# Reading an antibody interface on a PqqD family protein

The target is a PqqD family protein from Eubacteriales. The site spans strands, loops and helices, mixing hydrophobic side chains with polar and charged ones. The binder is an antibody Fv.

Target sequence: MKIKDGFIYRQVAGQHVVIPVGENIADFNGIVNLNETAAFMWLKLQEGSSQEQLVAALQNEFDVDAQQALQDVAAFVQDLRELKAIADE

Starting design: VH: QVKLQQSGAEFVKAGASVKLSCKTSGYSVLGYYIHWVKQSPGQGLEWIGEIANDGYTINYNQKFKGKATLTVDKSSSTAYMHLNSLTSEDSAVYYCTSLNLNSSSWGQGTTVTVSS VL: DIELTQSPLSLPVSLGDQASISCTSSQSLYLEEDINLLHWYLQKPGQSPKLLIYTASNRYSGVPDRFSGSGSGTDFTLKISRVEAADLGIYFCSQSRELPFTFGGGTKLEIK

Computed backbone of the complex, before any changes:
Amino acid sequence: MKIKDGFIYRQVAGQHVVIPVGENIADFNGIVNLNETAAFMWLKLQEGSSQEQLVAALQNEFDVDAQQALQDVAAFVQDLRELKAIADE
Amino acid sequence: QVKLQQSGAEFVKAGASVKLSCKTSGYSVLGYYIHWVKQSPGQGLEWIGEIANDGYTINYNQKFKGKATLTVDKSSSTAYMHLNSLTSEDSAVYYCTSLNLNSSSWGQGTTVTVSS
Amino acid sequence: DIELTQSPLSLPVSLGDQASISCTSSQSLYLEEDINLLHWYLQKPGQSPKLLIYTASNRYSGVPDRFSGSGSGTDFTLKISRVEAADLGIYFCSQSRELPFTFGGGTKLEIK
């Protein structure tokens, strides 16, 4: 799983900001803020990650148990697929 | 979609403290920031500070450092603002708001009235 | 702190008129990719503020297309092509480019 090309990540005014560019503007529903845990997952998916790798990375970085991490990762990935932000090929 | 419900009006004496609450409902795995905004009678809006819903980011307007303290209780999905050493200048409506760039929700406001 | 100056402070109109509200920033609100972190809110009487326009020109969900925002850098404009009774209230610009976040002083849209 990997974030599609055509997204810009920035830290602005103490917040994590994701900006769609080009063809992604229509699908991603504009510009969004991410909290710390979501920004961490976004940056891992920019490099490419399996769901299992992302769960492990989340647990290494944050105080979260395995079941909560699995649920959070699954929900995050599903939301990004609905926003058409993930390349599936 | 995040919805915000604020605590009720406060009528307090100068020198006292209050703790305002902002309960969130709805879920966002992208997260959100709870901002606090002051609206004084006959004046505009002042940004007090922000706290991320995961508790990892807190920022204050310098003007409100020492006056306001922001916390979040993740288990109850409730953000709090503590205002100390109240004066008549603190009498205002206080809003909590989740300012995402493409999604915004505001609480109904909490009126704080400080008597001398 | 970034100061936002709105003009006019009061804007009396007749229903159906076009209205135009200005917001000028003491510093550029430009980020990149034609994105300016300037936003517009409407506070109707007795209500909380509600987002109308984000990033200078993007209408928030459910906002009628008679509202339009424009501008870049330091100078921004909100236009209402045909004012309706539901549009009356106080309009605020805000910036999220730098801490602390700041708001303009407001523009009251009211019937003549």
């Amino acid at each position: 799983m990997k974030i599609k090309d055509g997204f810009i990540y920035r830290q602005v005014a103490g917040q994590h900001v994701v900006i769609p560019v080009g063809e992604n503007i229509a699908d991603f529903n504009g510009i969004v803020n991410l909290n710390e845990t979501a920004a961490f997952m976004w940056l891992k998916l920019q490099e490419g990650s399996s769901q299992e790798q992302l769960v492990a990375a989340l647990q290494n970085e944050f105080d979260v148990d395995a079941q909560q991490a699995l649920q959070d990762v699954a929900a995050f990935v599903q939301d990004l697929r609905e926003l058409k932000a993930i390349a599936d090929e | 979609q995040v919805k915000l419900q604020q605590s009720g009006a406060e009528f307090v004496k100068a020198g006292a403290s209050v703790k305002l609450s902002c309960k969130t409902s709805g879920y966002s795995v992208l997260g959100y920031y709870i901002h606090w905004v002051k609206q004084s009678p006959g004046q505009g809006l002042e940004w007090i500070g922000e706290i991320a819903n995961d508790g990892y980011t807190i920022n204050y307007n310098q003007k409100f450092k020492g006056k306001a303290t922001l916390t979040v209780d993740k288990s109850s999905s409730t953000a709090y603002m503590h205002l100390n050493s109240l004066t008549s200048e603190d009498s205002a409506v206080y809003y909590c708001t989740s300012l995402n760039l493409n999604s915004s929700s505001w609480g109904q406001g909490t009126t704080v009235t400080v008597s001398s | 702190d970034i100061e936002l100056t709105q003009s006019p402070l009061s804007l009396p109109v007749s229903l159906g008129d076009q209205a135009s509200i200005s917001c000028t920033s003491s510093q550029s609100l430009y980020l990149e990719e034609d994105i300016n972190l300037l936003h517009w809110y409407l506070q109707k009487p007795g209500q909380s503020p509600k987002l109308l326009i984000y990033t200078a020109s993007n209408r928030y969900s459910g906002v009628p297309d008679r509202f339009s925002g424009s501008g870049s850098g330091t100078d921004f404009t909100l236009k209402i092509s045909r004012v309706e009774a539901a549009d009356l209230g106080i309009y605020f610009c805000s910036q999220s480019r730098e801490l602390p976040f700041t708001f303009g002083g407001g523009t009251k849209l009211e019937i003549k």

Every structure and outcome here is computed rather than measured, with each change judged from a predicted interface. Each mutant is built on, and compared with, the best design so far, called the baseline. Numbering is sequential along each chain. Binder residues are marked heavy or light, and unmarked residues belong to the target.

## Heavy Y32S/N102L

Heavy Y32 in CDR-H1 grazes target N35, and heavy N102 in CDR-H3 shares a backbone hydrogen bond with I31. Does this pair of changes improve, impair or maintain binding?

Prediction: It likely maintains binding, so the baseline stays. The serine still grazes N35, while the leucine loses the bond and packs on V32 and L83. Hydrophobic contact may offset the lost bond.

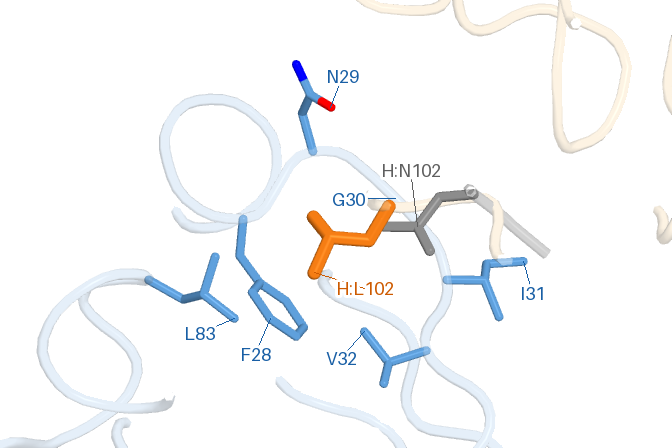
Heavy N102L near target I31, V32 and L83, with the old side chain gray, the new one orange and the target's residues blue. In every panel, a dashed line is a polar contact in that particular model; the text follows the consensus of the predictions, so the two can differ.

## Heavy V29I/Y33W

In CDR-H1, heavy V29 rests on target A75, F76 and D79. Heavy Y33 packs on Q15, N33 and N35 and hydrogen-bonds to the L34 backbone. Would this mutant be preferred over the baseline?

Prediction: No, neither is expected to bind better. The isoleucine trades A75 for a backbone hydrogen bond to D79, and the tryptophan keeps everything except N35. These similar side chains seem to do similar work.

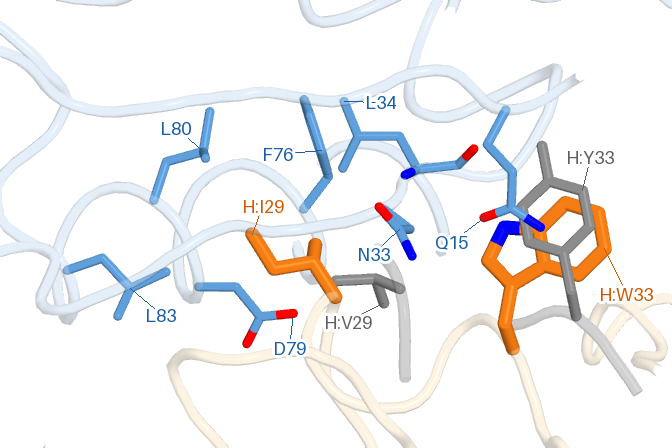
Heavy Y33W and V29I with target Q15, N33, L34, F76 and D79.

## Heavy Y56R/N100L

Heavy Y56 in CDR-H2 lies against target E36 and F62, while heavy N100 in CDR-H3 only brushes N33. Is the mutant weaker or stronger?

Prediction: Stronger, and it becomes the baseline. The leucine packs on I31, and heavy L101 gains V32. The arginine only skims E36, T37 and F62. Covering hydrophobic I31 may help, as may positive charge near E36, but neither change is tested alone.

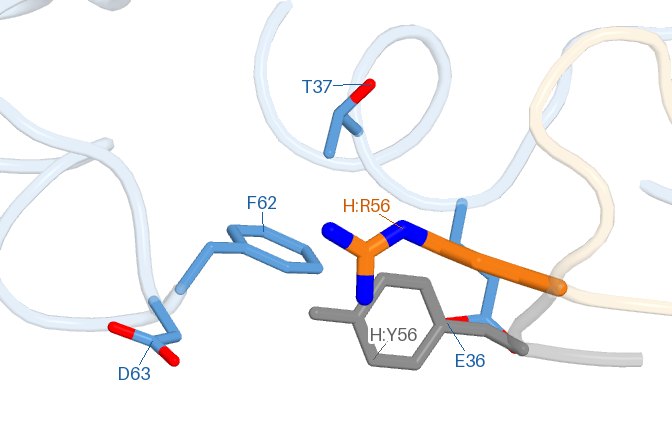
Heavy Y56R beside target E36, T37, F62 and D63.

## Light Y54L

Light Y54, a framework residue, covers target N29, G30 and I31 and hydrogen-bonds to the G30 backbone. How does a leucine here compare with the baseline in affinity?

Prediction: It matches the baseline closely and is not kept. Leucine gives up N29 and the hydrogen bond but holds G30 and I31, suggesting that nonpolar packing supplies much of this position's value.

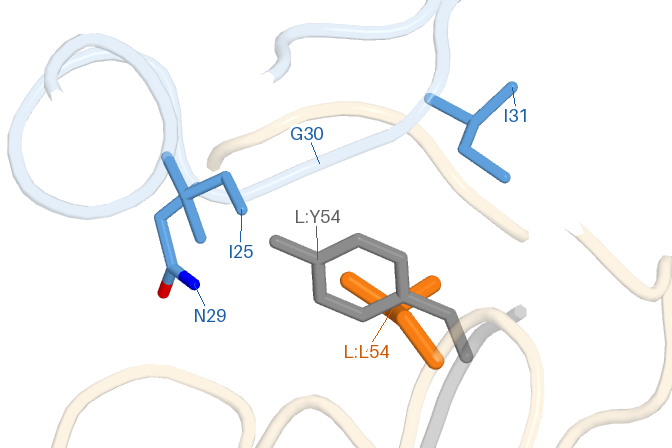
Light Y54L beside target N29, G30 and I31.

## Heavy Y32L and light N58D

Heavy Y32 now sits at the edge of target N33, and light N58 in CDR-L2 just reaches I25. Do these changes improve, impair or maintain binding?

Prediction: They likely maintain it, leaving the baseline in place. The leucine packs on L34 and the aspartate on I25. A charged group is a poor partner for isoleucine, so added contact need not mean added benefit.

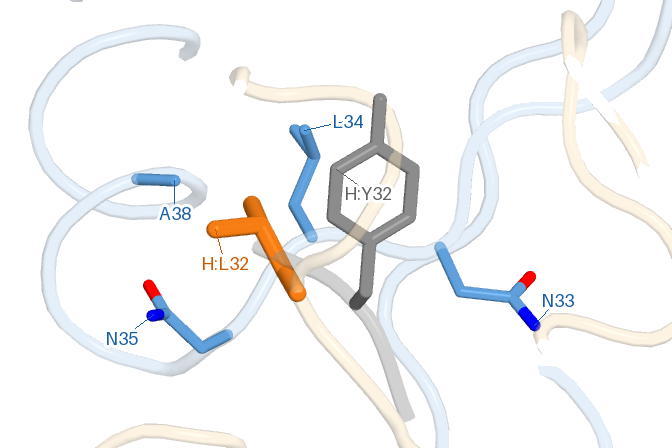
Heavy Y32L near target N33, L34, N35 and A38.

## Light N58V

Light N58 again has only its faint contact with target I25. Would a hydrophobic valine be preferred there?

Prediction: No, the two are expected to bind alike, and the asparagine stays. Valine also only brushes I25. The position is probably too peripheral for its chemistry to matter much.

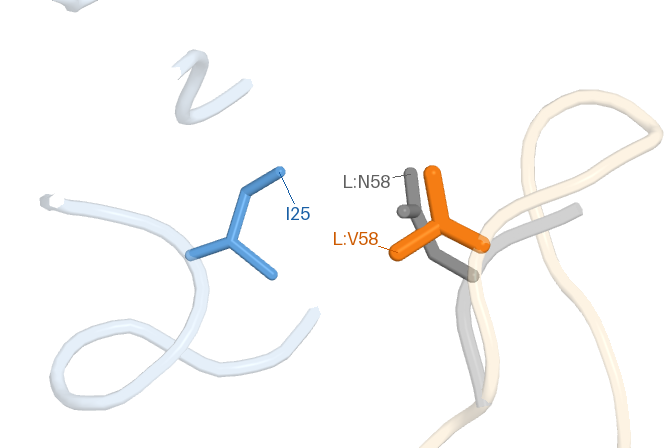
Light N58V beside target I25.

## Heavy L101S

Heavy L101 in CDR-H3 packs on target V32 and N33. Is the binder weaker or stronger with a small, polar serine there?

Prediction: Stronger, and this is the new baseline. Serine merely grazes I31, so the contacts do not explain the gain. Perhaps a smaller side chain lets the neighboring loops settle against the target.

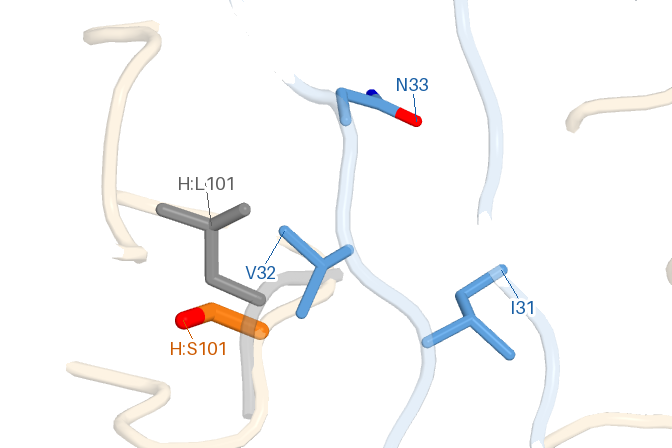
Heavy L101S near target I31, V32 and N33.

## Heavy H35Q and light T55W

Heavy H35 in CDR-H1 has no lasting target contact, and light T55 in CDR-L2 lightly touches I19 and I31. How does the mutant's affinity compare with the baseline's?

Prediction: It falls far short and is dropped. The tryptophan spreads over I19, P20, G30 and I31, while light Y54 loses I31. The glutamine brushes N33. The bulky ring may displace its neighbor, or losing the histidine may disturb the antibody's own packing.

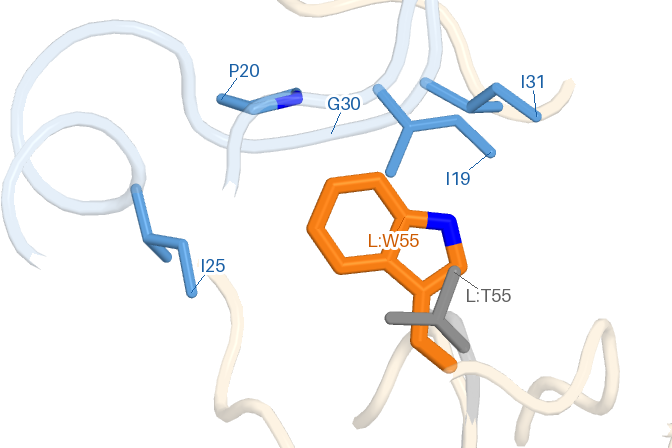
Light T55W among target I19, P20, G30 and I31.

## Light Y54K

Light Y54 still packs on target N29, G30 and I31, with a hydrogen bond to the G30 backbone. Does lysine improve, impair or maintain binding?

Prediction: It likely impairs binding, so the tyrosine stays. Lysine packs only on G30, and heavy L100 also loses I31. The tolerated leucine lacks the hydrogen bond too, so the likelier cost is uncovering I31 and placing a charge nearby.

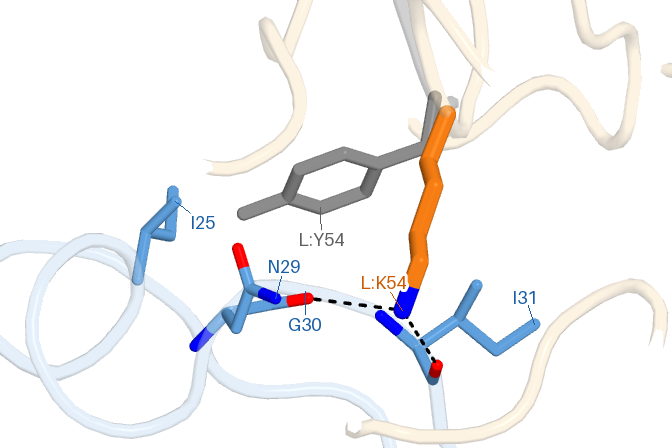
Light Y54K beside target N29, G30 and I31.

## Heavy Y27G/S28R

In CDR-H1, heavy Y27 packs on target D79 and hydrogen-bonds to it, while heavy S28 barely reaches it. Would this mutant be preferred over the baseline?

Prediction: No, neither is expected to bind better. Glycine loses the contact, and arginine only grazes D79, forming no salt bridge. The tyrosine's bond may be dispensable, unless the added positive charge compensates.

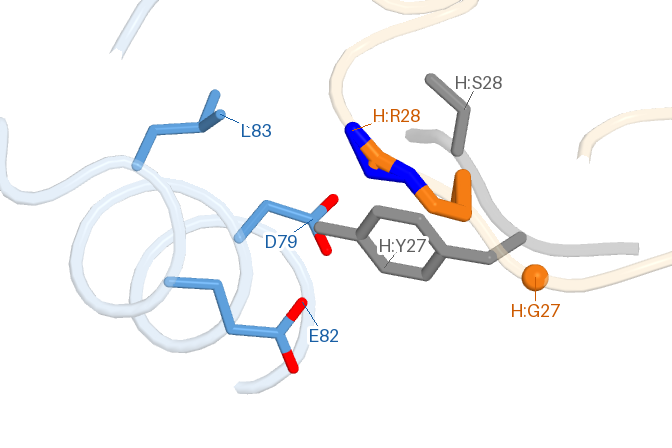
Heavy Y27G and S28R near target D79, E82 and L83.

## Heavy Y32E and light L37Y

Heavy Y32 now packs on target L34, N35 and A38. Light L37 in CDR-L1 skims V12, I19 and I31. Is the mutant weaker or stronger?

Prediction: Weaker, so the baseline holds. The glutamate leaves those three partners for V32, and the new tyrosine packs on V12 and I19. A carboxylate among nonpolar side chains is a plausible cost, though the light change may share the blame.

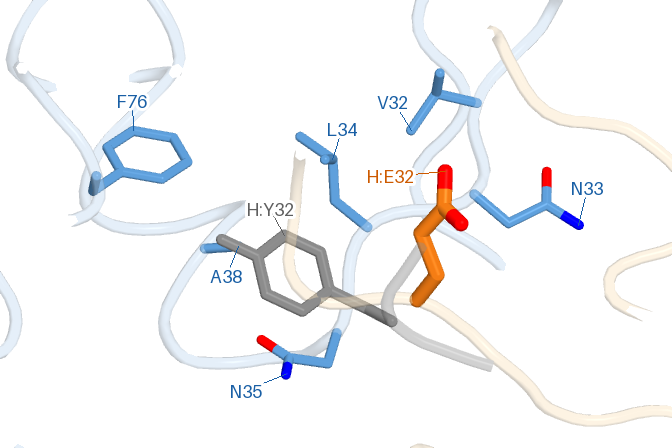
Heavy Y32E near target V32, L34, N35 and A38.

## Heavy V29H/T57Y

Heavy V29 packs on target D79 and bonds to it through its own backbone. Heavy T57 in CDR-H2 brushes E36. How does the mutant compare in affinity?

Prediction: It falls short of the baseline and is set aside. Histidine keeps the bond but packs on A75 instead, and tyrosine finds no stable partner. A polar ring may fit this helix less well than a branched aliphatic group, but either change could be responsible.

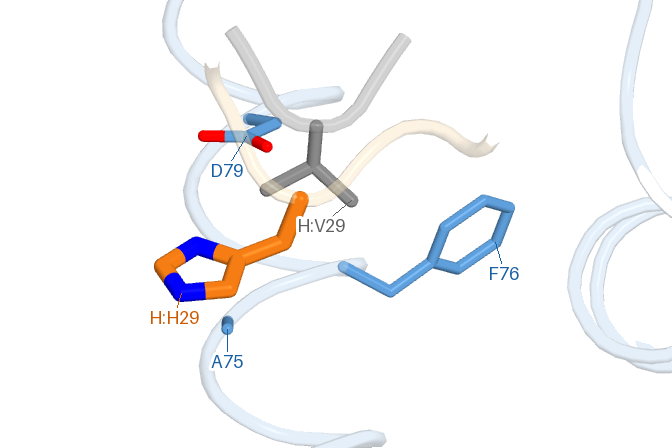
Heavy V29H beside target A75, F76 and D79.

## Heavy G31Q/E50N

Heavy G31 in CDR-H1 makes no persistent target contact, and heavy E50 in CDR-H2 hydrogen-bonds to Q15. Do these changes improve, impair or maintain binding?

Prediction: They likely improve it, and both enter the baseline. The glutamine has no steady partner and the asparagine only grazes Q15, although light Y54 gains a hydrogen bond to N29. Local contacts do not explain the result. Removing a partly buried charge or stiffening the loop could each contribute.

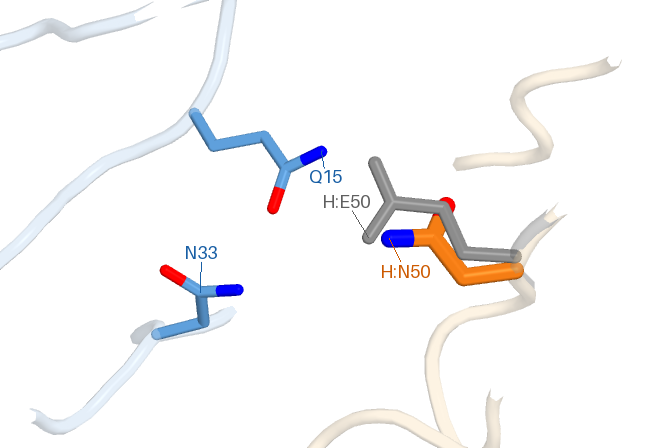
Heavy E50N near target Q15 and N33.

## Light S96G/L99F

In CDR-L3, light S96 skims target V12 and A13, and light L99 packs on A13. Would this mutant be preferred over the baseline?

Prediction: No, their expected binding is about equal. Glycine still brushes V12, and phenylalanine keeps A13 while adding Q15. This edge of the site seems to accept a larger hydrophobic group without rewarding it.

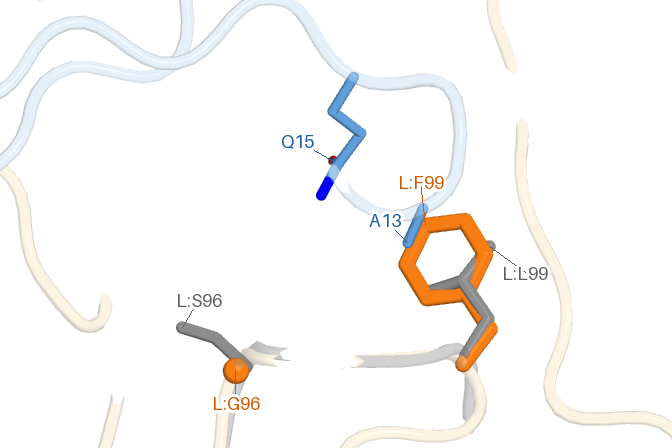
Light S96G and L99F near target A13 and Q15.

## Heavy H35K/D54Y

Heavy H35 now just touches target N33, and heavy D54 in CDR-H2 hydrogen-bonds to N35. Is the mutant weaker or stronger?

Prediction: Much weaker, and it is discarded. Lysine has no steady contact, and tyrosine loses the N35 bond, only brushing Q68 and D72. Heavy Y27, V29 and L30 each lose a contact too, suggesting that the binder shifts. Both large predicted losses so far replace heavy H35, which hints at a structural role without isolating it.

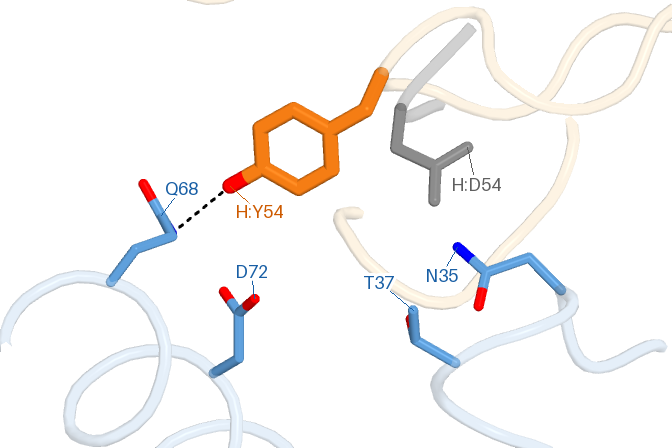
Heavy D54Y with target N35, T37, Q68 and D72.

## Heavy Y32H/N59Q

Heavy Y32 lies against target L34, N35, A38 and F76, while heavy N59 in CDR-H2 grazes Q15. How does the mutant's affinity compare?

Prediction: It matches the baseline closely and is not adopted. Histidine keeps L34 and N35 and bonds to the N35 backbone, while glutamine bonds to Q15 and the A13 backbone. Heavy D54 and light Y54 each lose a hydrogen bond, so gains and losses may cancel.

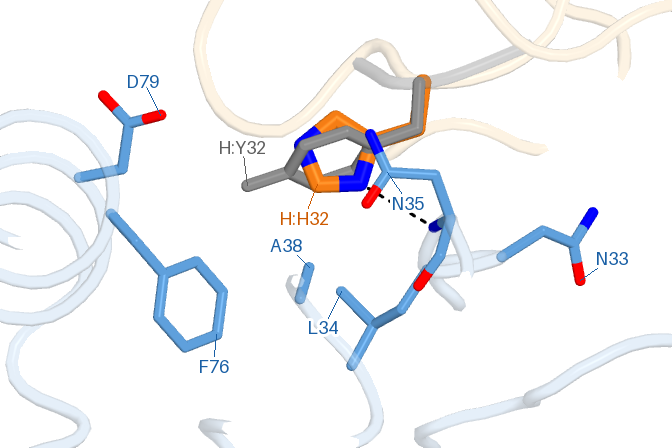
Heavy Y32H near target L34, N35, A38 and F76.

## Heavy V29I

Heavy V29 now rests on target D79 and L83. Does isoleucine, on its own, improve, impair or maintain binding?

Prediction: It likely maintains binding, and the valine stays. Isoleucine has the same partners, so its extra carbon appears to find nothing more to fill.

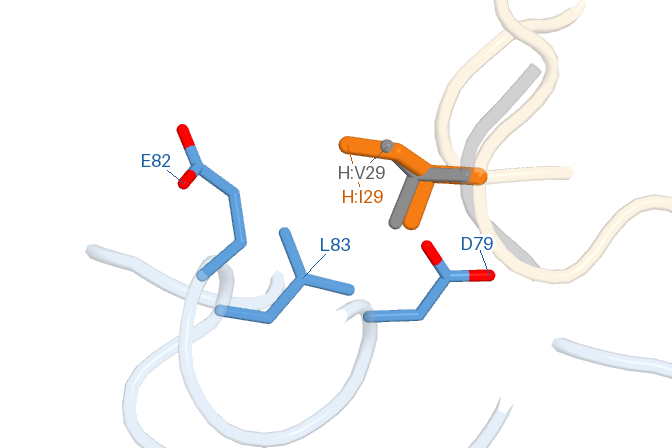
Heavy V29I beside target D79, E82 and L83.

## Light S96T

Light S96 makes only glancing contact with target V12 and A13. Would threonine be preferred?

Prediction: No, neither is expected to bind better, and the baseline stands. Threonine just grazes V12. Like the earlier glycine, it suggests that small residues are interchangeable here.

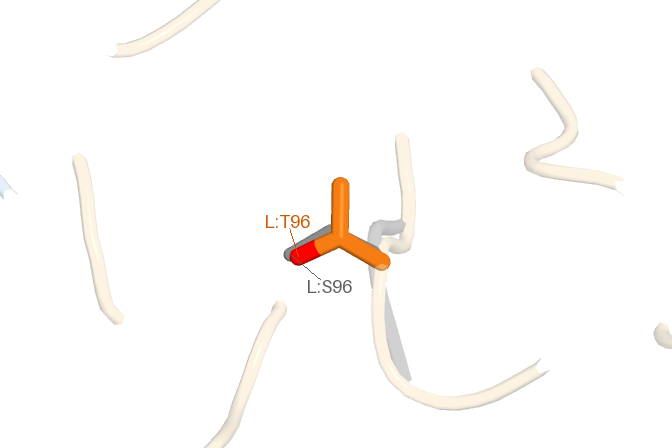
Light S96T, with no target residue close enough to be drawn.

## What this target wants from a binder

The best design carries heavy G31Q/E50N/Y56R/N100L/L101S and leaves the light chain unchanged. It is predicted to bind far better than the start, with a confidently modelled interface.

Final design: VH: QVKLQQSGAEFVKAGASVKLSCKTSGYSVLQYYIHWVKQSPGQGLEWIGNIANDGRTINYNQKFKGKATLTVDKSSSTAYMHLNSLTSEDSAVYYCTSLLSNSSSWGQGTTVTVSS VL: DIELTQSPLSLPVSLGDQASISCTSSQSLYLEEDINLLHWYLQKPGQSPKLLIYTASNRYSGVPDRFSGSGSGTDFTLKISRVEAADLGIYFCSQSRELPFTFGGGTKLEIK

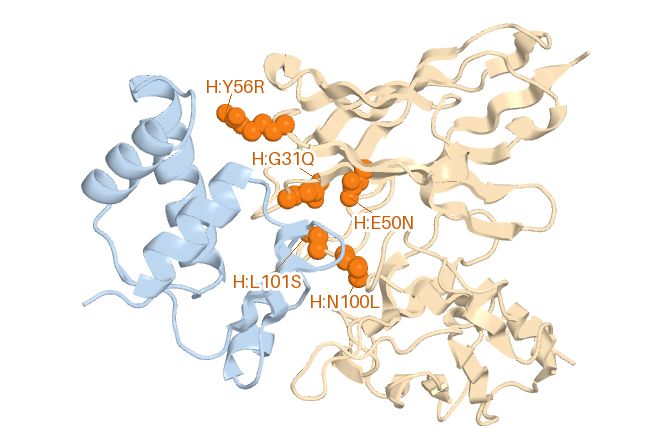
The whole final complex, with the target pale blue, the binder pale orange and side chains that differ from the start as orange spheres.

The predictions favor nonpolar cover for the target's hydrophobic patches. Heavy L30, never varied, sits among F28, V32, F76, L80 and L83. Beside it, heavy position 29 accepts valine or isoleucine, and heavy Y32 covers L34, A38 and F76, although several uncharged replacements are tolerated in paired changes. Heavy L100 and light Y54 share I31, with leucine an acceptable substitute for that tyrosine. Light L31, I35, L37 and L99 cover I8, V12, A13 and I19.

Polar partners complete the modelled interface. Heavy N53 and D54 hydrogen-bond to N35, heavy Y33 packs on N33 and N35, heavy T57 bonds to E36, and light E32 forms a salt bridge with R10. The predictions also favor small serine over leucine at heavy position 101. Heavy Q31, N50, R56 and L100 arrive in pairs, so their separate worth is unknown.

The clearest change to avoid, by these predictions, is lysine at light position 54. Paired changes also counsel caution over replacing heavy H35, putting glutamate at heavy position 32 or histidine at heavy position 29, and adding large rings at heavy positions 54 and 57 or light positions 37 and 55. Throughout, extra contacts alone are a poor guide to predicted binding.